The binder covered a largely helical surface of the damage-inducible protein DinB from Alicyclobacillus. Leucines and phenylalanines formed a hydrophobic patch there, bordered by an arginine, glutamines and histidines. The binder was an 84-residue miniprotein that met this surface with two helices and the loop after them.

Target sequence: MTKAETYLGHWHAHRDVLTDLVKSVGEEHLSFQPWAGAMSFADLVWHIVSTGYFFADSAALGHLGMRPEKADLSTMSALESSISEWTQKTHDRISSMTDDQFANLVDMTQLFGAKLPATALLQTNLDHEIHHKGQLFVYARLCGADPLPFFVKRG

Starting binder: SLSSARLIMELFMAHMRRAGREIIRKLRSGELSREEVRAALEEMTQRFAAVMDIFEGPDLDSPEAQAYIREFREIIRRVRRELR

Computed backbone of the complex, before any changes:
């Protein structure tokens, strides 16, 4: 398997749970904040999705990528469509990468002040997504969601 | 081994420290005007906020996030003292 195929398998195992989790929580709780000033459920989902694209776009380009601007995510249909769209775009960026590109330095100087291996950016994204998805499970339980999906999809 | 996220943050903070020192040097030598320094500080602040936003959702209250914020504020404060 290519490095892109291996990464995508691991990444989708977590990202595909995100969609199931959103459905379990339901539309009435998309605006839920566990404390004053916290990100809402929908905003935290978007944080995962937009950050994922940013890291993938940067890795594929070899330089600083684009972070998408948030659309209105107040309905289940809008949130699910946005997850689907940006998941596919993120997949496409990673699937376009060769094994050599995974080892190459990505010029992140304008943001991080350094050139970084694409593998470092992509591993950071996976860890970041898993971490925040863990927070979303806490959100979901506070909203009374039951049943909840298992935390990782079978590969 | 050091996580990729921690490595990125350490490199970023080193970059911010270097940028602050370089701005002070250029202000003292006359290479940058006071107005150019103010613009550079604004750009540094926007960059710091963007980096924190990439990594932090609900975690901005963590001791580690607060330490990065305190260090950044000190970098900015040092440059501002040179503008007086």
């Amino acid at each position: 398997m290519t490095k892109a195929e291996t990464y995508l398998g691991h990444w989708h195992a977590h990202r595909d749970v995100l969609t199931d989790l959103v459905k379990s929580v339901g539309e009435e709780h998309l605006s839920f904040q566990p404390w004053a000033g916290a990100m809402s459920f929908a905003d935290l989902v978007w944080h995962i999705v937009s950050t994922g694209y940013f890291f993938a776009d940067s890795a594929a380009l070899g330089h600083l990528g684009m972070r998408p601007e948030k659309a209105d995510l107040s309905t289940m249909s809008a949130l699910e469509s946005s997850i689907s769209e940006w998941t596919q775009k993120t997949h496409d960026r990673i699937s376009s990468m060769t094994d050599d590109q995974f080892a190459n330095l990505v010029d992140m100087t304008q943001l991080f002040g350094a050139k970084l291996p694409a593998t470092a950016l992509l591993q950071t994204n996976l860890d970041h997504e898993i971490h925040h998805k863990g927070q979303l499970f806490v959100y979901a339980r506070l909203c009374g969601a039951d049943p909840l999906p298992f935390f990782v999809k079978r590969g | 081994s050091l996580s990729s996220a921690r490595l990125i943050m350490e490199l970023f903070m080193a970059h911010m420290r270097r940028a602050g020192r370089e701005i002070i040097r250029k202000l003292r030598s006359g290479e940058l005007s006071r107005e150019e320094v103010r613009a550079a500080l604004e750009e540094m602040t926007q960059r710091f906020a963007a980096v924190m936003d990439i990594f932090e959702g609900p975690d901005l209250d963590s001791p580690e996030a607060q330490a990065y914020i305190r260090e950044f504020r000190e970098i900015i404060r040092r440059v501002r003292r040179e503008l007086r």

Every structure and effect on binding described here was computed, and none was measured. Each round edited the incumbent, the best design up to that point. Edited residues belong to the binder, and the residues they touch belong to the target.

## Round 1

The edits were A5->K + F12->L + G57->L. In the first helix, A5 made a backbone hydrogen bond to T124 and F12 rested on F112, while the loop residue G57 grazed M39, H47 and H132. Binding was predicted to weaken greatly, and the complex could not be modelled reliably. Losing an aromatic partner for F112 or crowding the loop may have been responsible.

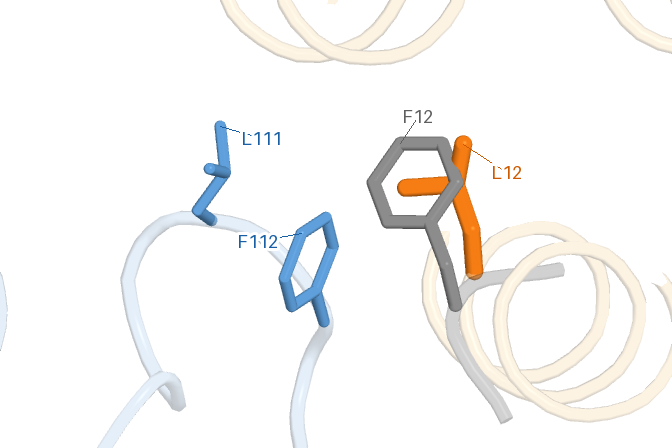
F12->L beside target L111 and F112, with the old side chain gray, the new one orange and target residues blue. Here and below, any dashes link polar atoms that lie close in one sampled model; the discussion ignores those that don't recur across predictions.

## Round 2

Next came R47->Q + F55->N + D59->H. In the second helix, R47 hydrogen-bonded to the Q110 backbone and lay against Q110 and L111, and F55 touched F112 and T124. D59, in the loop, hydrogen-bonded to H131 and Q135. The edits were expected to hurt badly, and the binder's placement became uncertain. A small polar asparagine was plausibly a poor partner for the target's F112.

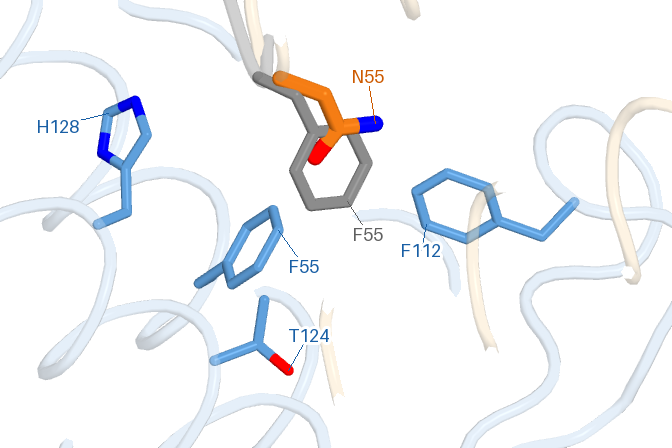
F55->N with the target's F55, F112, T124 and H128.

## Round 3

S4->A + P58->F changed a first-helix serine touching A120 and a loop proline touching L44 and Q135. The modelled interaction got weaker. A4 still met A120, and F58 kept the proline's partners while adding W35 and M39. These contacts did not explain the decline.

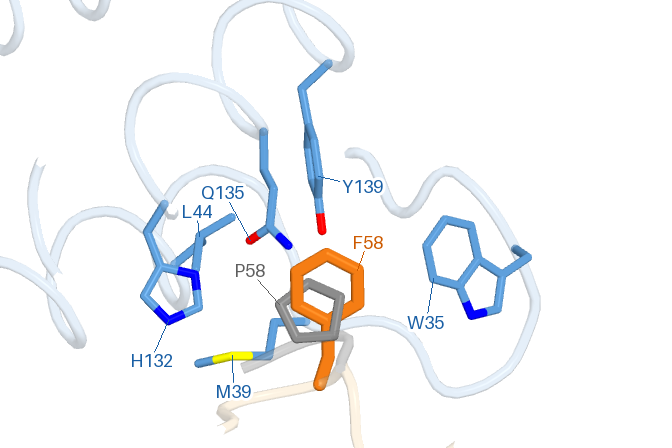
P58->F among target W35, M39, L44, H132, Q135 and Y139.

## Round 4

I8->L + P58->F paired the same loop edit, beside L44 and Q135, with one at an isoleucine nestled against F112, L116 and T124. The pair was predicted to diminish binding sharply. With no dependable structure, the cause remained unclear.

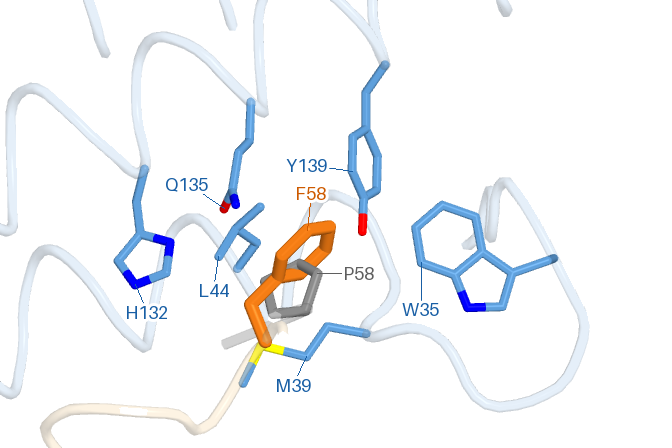
P58->F near target W35, L44, Q135 and Y139.

## Round 5

This round tried R47->M + A50->Q + G57->T. R47 bonded to the Q110 backbone and touched L111, A50 in the same helix only brushed R67 and L111, and G57 skimmed M39, H47 and H132. Predicted binding weakened. M47 kept only L111, Q50 stayed marginal, and T57 settled on M39. The binder's D59 also lost its hydrogen bonds to H131 and Q135, so the forfeited polar contacts may have outweighed the new packing.

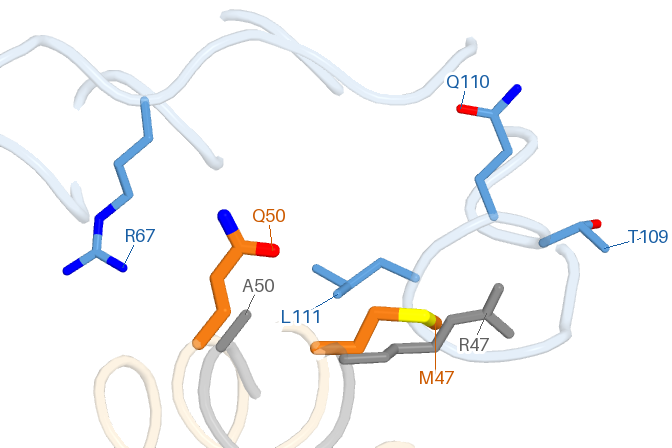
R47->M + A50->Q beside target R67, T109, Q110 and L111.

## Round 6

A5->P + A50->F + P58->F replaced the alanine whose backbone bonded to T124, the alanine brushing R67 and L111, and the proline on L44 and Q135. The combination was predicted to boost binding greatly and became the incumbent.

P5 lay against T124, F50 covered F54, R67 and L111, and F58 sat among W35, L44, H132, Q135 and Y139. The binder's H15 gained F112, while its S4, L11 and D59 lost their hold on A120, A114 and H131, respectively. The new rings probably buried surface that smaller residues had left open. No edit could take sole credit, and P58->F had already appeared in two poorer designs.

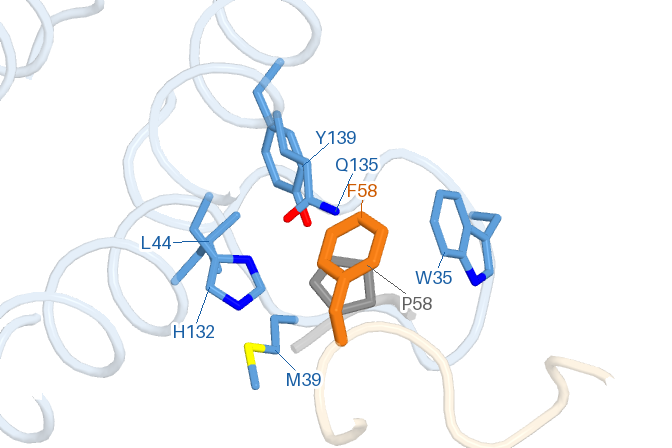
P58->F surrounded by target W35, M39, L44, H132, Q135 and Y139.

## Round 7

L11->M + F58->Y altered a first-helix leucine at the fringe of F112, A114 and L116, and the ring among W35, L44, H132, Q135 and Y139. A steep fall in binding was predicted, with no trustworthy arrangement of the chains. Tyrosine's hydroxyl may have lacked room or a partner, though the methionine could also have contributed.

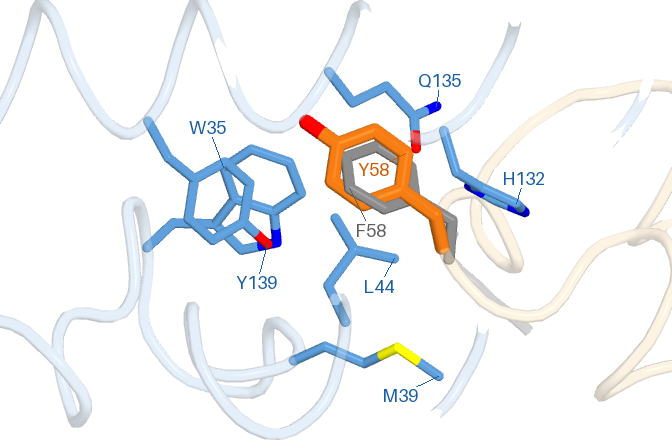
F58->Y with target W35, L44, H132 and Y139.

## Round 8

P5->E + I8->V + L11->F reworked the first helix, where P5 touched T124, I8 touched F112, L116 and T124, and L11 skirted F112, A114 and L116. The modelled interaction got much weaker. F11 engaged A114 and L116, but E5 hardly reached T124 and the shorter V8 lost it. Elsewhere, the binder's D53 gained a backbone hydrogen bond to H47, and its F58 lost H132. Uncovering the target's T124 was a likely cost.

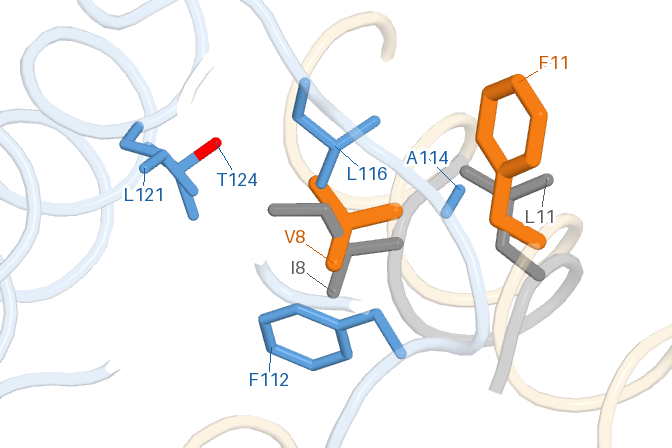
I8->V + L11->F against target F112, A114, L116, L121 and T124.

## Round 9

The edits were I8->Y + R47->T + I54->S. I8 lay on F112, L116 and T124, and R47 bonded to the Q110 backbone beside L111. I54, in the second helix, rested on T51 and F54 and made backbone hydrogen bonds to H47 and H128. These changes were expected to hurt severely, and no reliable binding mode emerged. Serine probably left hydrophobic surface bare, while tyrosine may have been too bulky at position 8.

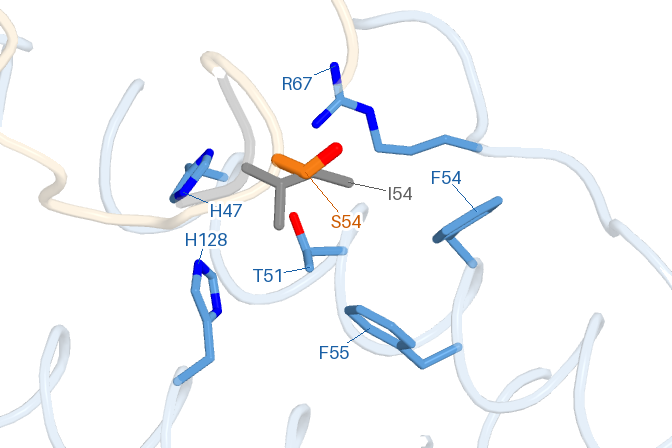
I54->S, overlaid on the earlier design's pose, with target H47, T51, F54 and H128.

## Round 10

Q46->A + F58->P + R84->Q changed two residues without lasting target contacts, along with the ring touching W35, L44, H132, Q135 and Y139. Binding was predicted to diminish greatly. P58 touched M39, L44 and H132 but not W35, Q135 or Y139, and the binder's D59 hydrogen-bonded to H131 and Q135. Since A46 and Q84 also stayed off the interface, losing the ring was the likeliest cause.

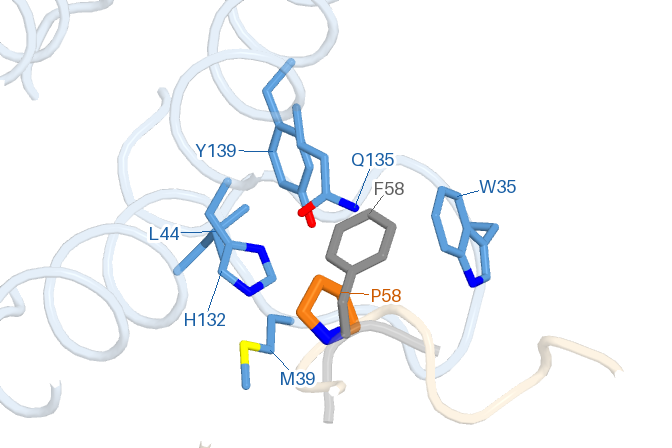
F58->P amid target W35, M39, L44, H132, Q135 and Y139.

## Round 11

F12->L + R47->H + F58->K replaced the ring on F112, the arginine at Q110 and L111, and the ring between W35, L44 and their neighbours. Predicted binding dropped steeply, and the binder's position was left in doubt. Burying a charged lysine beside the target's W35 and L44 would probably have been costly, although the edits could not be separated.

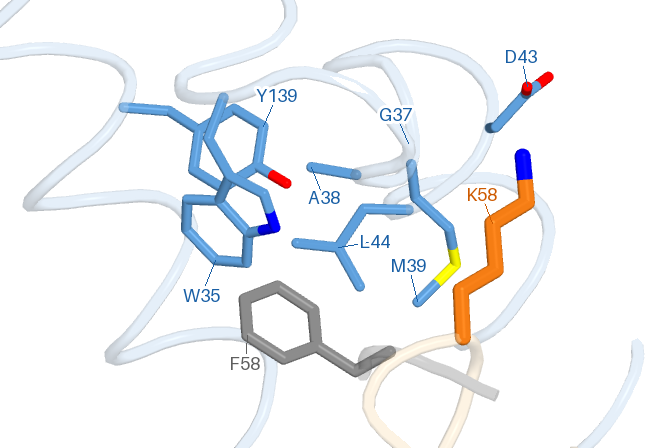
F58->K near target W35, A38, M39, D43, L44 and Y139.

## Round 12

H15->S + V51->Y addressed F112 from both helices: H15 touched it and G113, and V51 touched it and L111. The pair was predicted to weaken binding heavily and gave no credible complex. Serine may have been too short to cover the target's G113, and tyrosine too large for the valine's space.

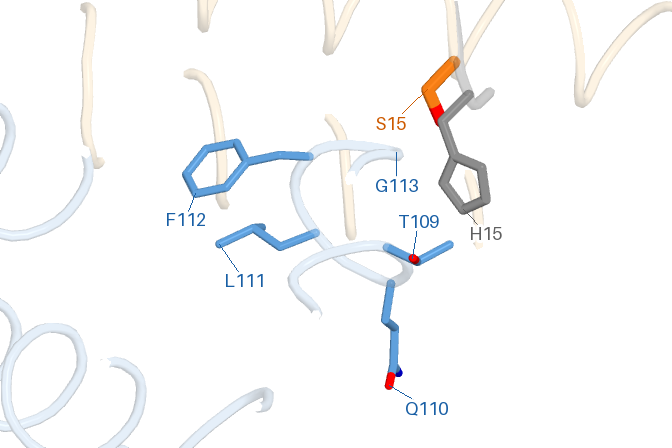
H15->S beside target residues T109 to G113.

## Round 13

F12->D + H15->L + F58->L changed two residues on F112, with H15 also on G113, and the loop ring beside W35 and Y139. A large loss of binding was expected, and the docking was unreliable. Aspartate's charge probably suited the target's hydrophobic patch poorly, and both leucines gave up flat rings.

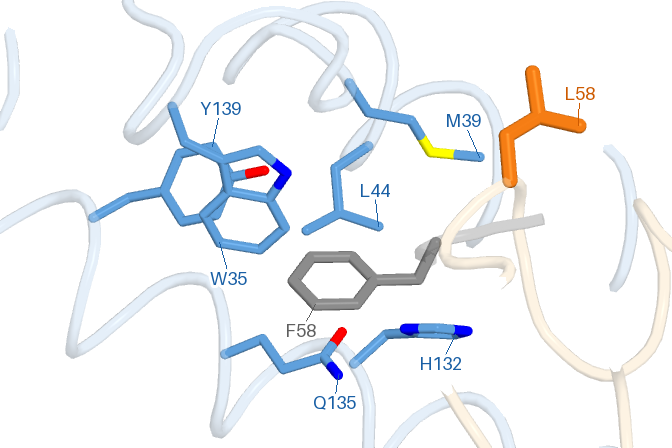
F58->L, superimposed on the earlier design's pose, with target W35, L44, H132 and Y139.

## Round 14

H15->T + D53->E altered the histidine on F112 and G113 and a second-helix aspartate salt-bridged to R67. The modelled interaction became far weaker. T15 kept G113 and hydrogen-bonded to the F112 backbone, while E53 kept the salt bridge and added a hydrogen bond to H47. Lost ring packing on F112 may have mattered, but the contacts did not account for so large a drop.

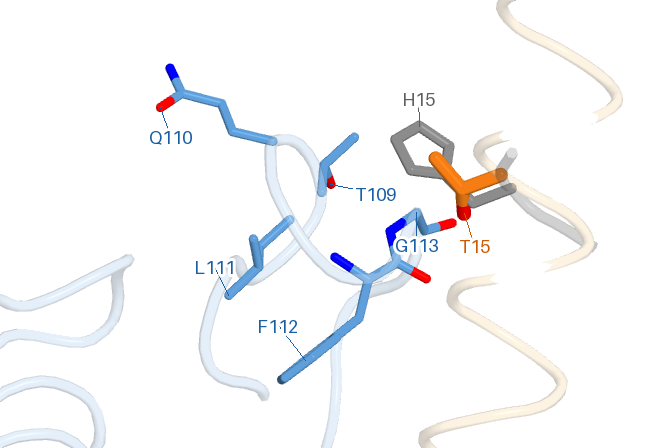
H15->T next to target T109, Q110, L111, F112 and G113.

## Round 15

I8->L + R47->Y changed the isoleucine on F112, L116 and T124 and the arginine that bonded to the Q110 backbone and touched L111. The pair was predicted to strengthen binding and was carried forward as the incumbent.

L8 kept the old partners and also reached the target's F55. Y47 hydrogen-bonded to Q110 and lay across Q110 and L111, although the binder's V51 lost F112. Leucine's branching may have fitted the patch better, and tyrosine offered both a flat face and a hydroxyl. Neither was tested alone, and I8->L had fared poorly with a different partner edit in round 4.

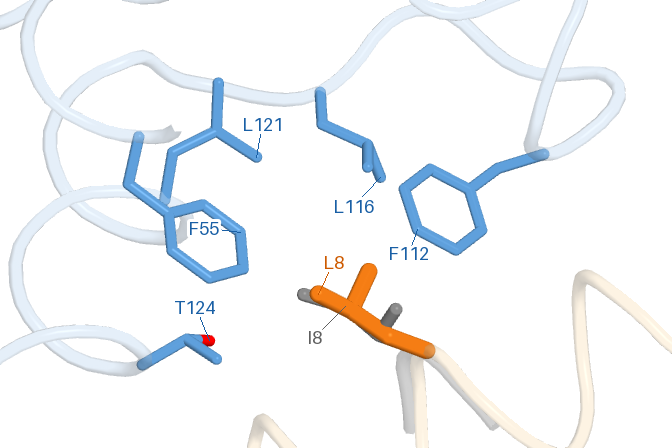
I8->L against the target's F55, F112, L116, L121 and T124.

## Round 16

L8->I + F58->L replaced the leucine on F55, F112, L116 and T124 and the ring on W35, L44, H132, Q135 and Y139. The edits were expected to hurt greatly. I8 no longer reached the target's F55, though the binder's V51 regained F112. L58 touched W35, A38 and Q135 but lost L44, H132 and Y139, suggesting that a hydrophobic side chain needed the right shape to fill this site.

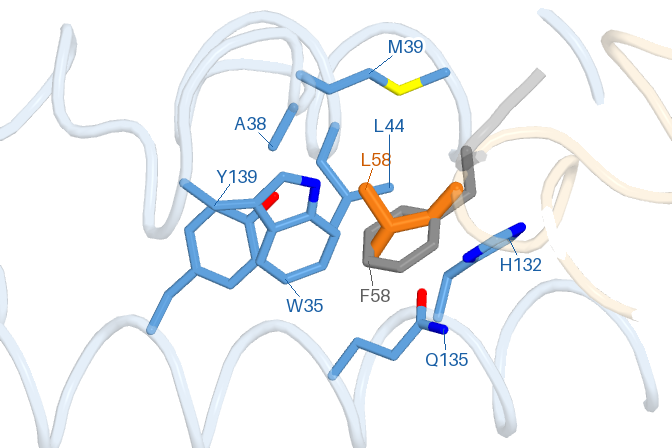
F58->L among target W35, A38, M39, L44, H132, Q135 and Y139.

## Round 17

E43->T + I54->H changed a second-helix glutamate that grazed Q110 and the isoleucine on T51 and F54, whose backbone bonded to H47 and H128. Binding was predicted to weaken drastically, with no convincing placement. Like serine earlier, a polar histidine was probably ill suited to covering the target's F54.

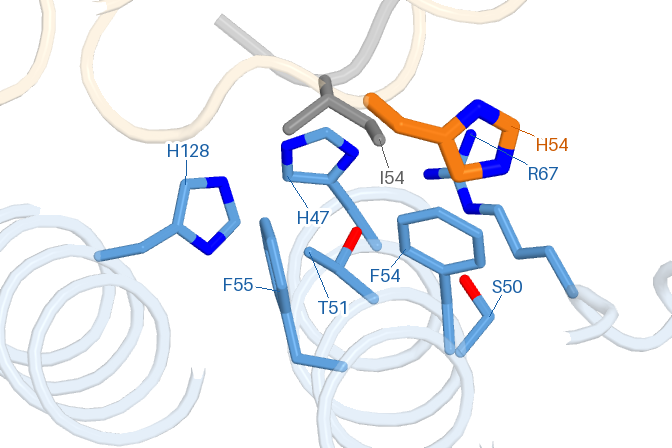
I54->H, overlaid on the earlier design's pose, with target H47, T51, F54 and H128.

## Round 18

P5->Q + F55->W altered the proline on T124 and the phenylalanine on F112 and T124. The modelled interaction weakened greatly. Q5 only skimmed T124 and H128, and W55 made no stable target contact. The binder's D53 gained a hydrogen bond to H47, but its Y47 lost the bond to Q110 and its I54 let go of H47 and F54. The larger indole probably did not fit and displaced the second helix.

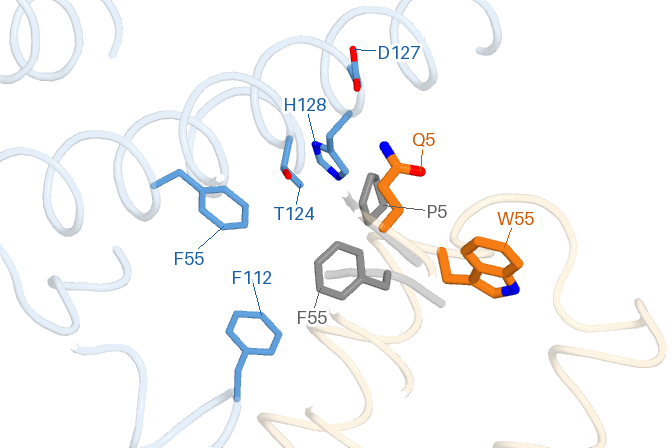
F55->W + P5->Q with the target's F55, F112, T124, D127 and H128.

## Round 19

L8->K + Y47->W replaced the leucine on F55, F112, L116 and T124 and the tyrosine on Q110 and L111. They were predicted to diminish binding sharply, leaving the geometry unresolved. Lysine would have brought charge into the hydrophobic patch, and tryptophan lacked the hydroxyl that may have held Q110.

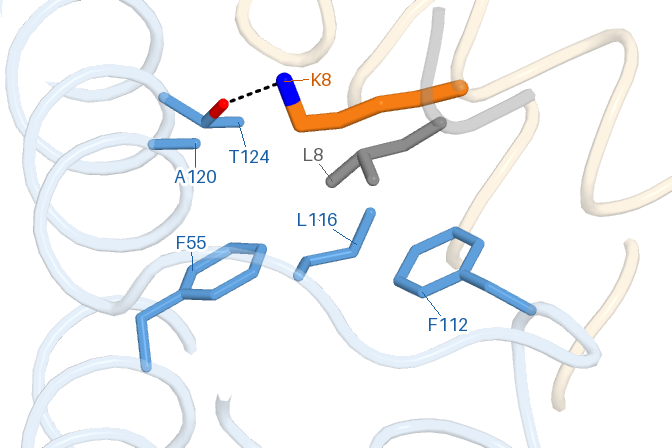
L8->K facing the target's F55, F112, L116, A120 and T124.

## What the predictions favor

The best design came from round 15 and carried A5->P + I8->L + R47->Y + A50->F + P58->F. It was predicted to bind far more strongly than the starting binder, with a confidently modelled interface.

Final binder: SLSSPRLLMELFMAHMRRAGREIIRKLRSGELSREEVRAALEEMTQYFAFVMDIFEGFDLDSPEAQAYIREFREIIRRVRRELR

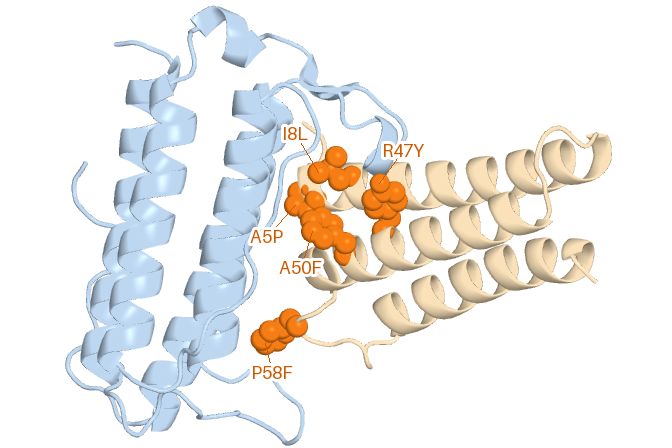
The final complex, with the target pale blue, the binder pale orange and the side chains changed from the start as orange spheres.

The predictions favor close hydrophobic cover of the target's L111, F112, L116 and T124. On the binder, that means proline at 5, leucine at 8, phenylalanines at 12 and 55, and a compact valine at 51. The target's F54 is best met by binder F50 and I54, and the site lined by W35, L44, H132, Q135 and Y139 by a phenylalanine at binder position 58.

Around these contacts, the predictions favor binder H15 for the backbone of target T109 and Q110, binder Y47 for target Q110, and binder D53 for target R67. They argue against charged or polar side chains at binder positions 8, 12, 54 and 55, larger rings at 51 and 55, and replacing F58. Because edits always came in groups, these preferences are inferences, and the same edit can fare differently with different partners.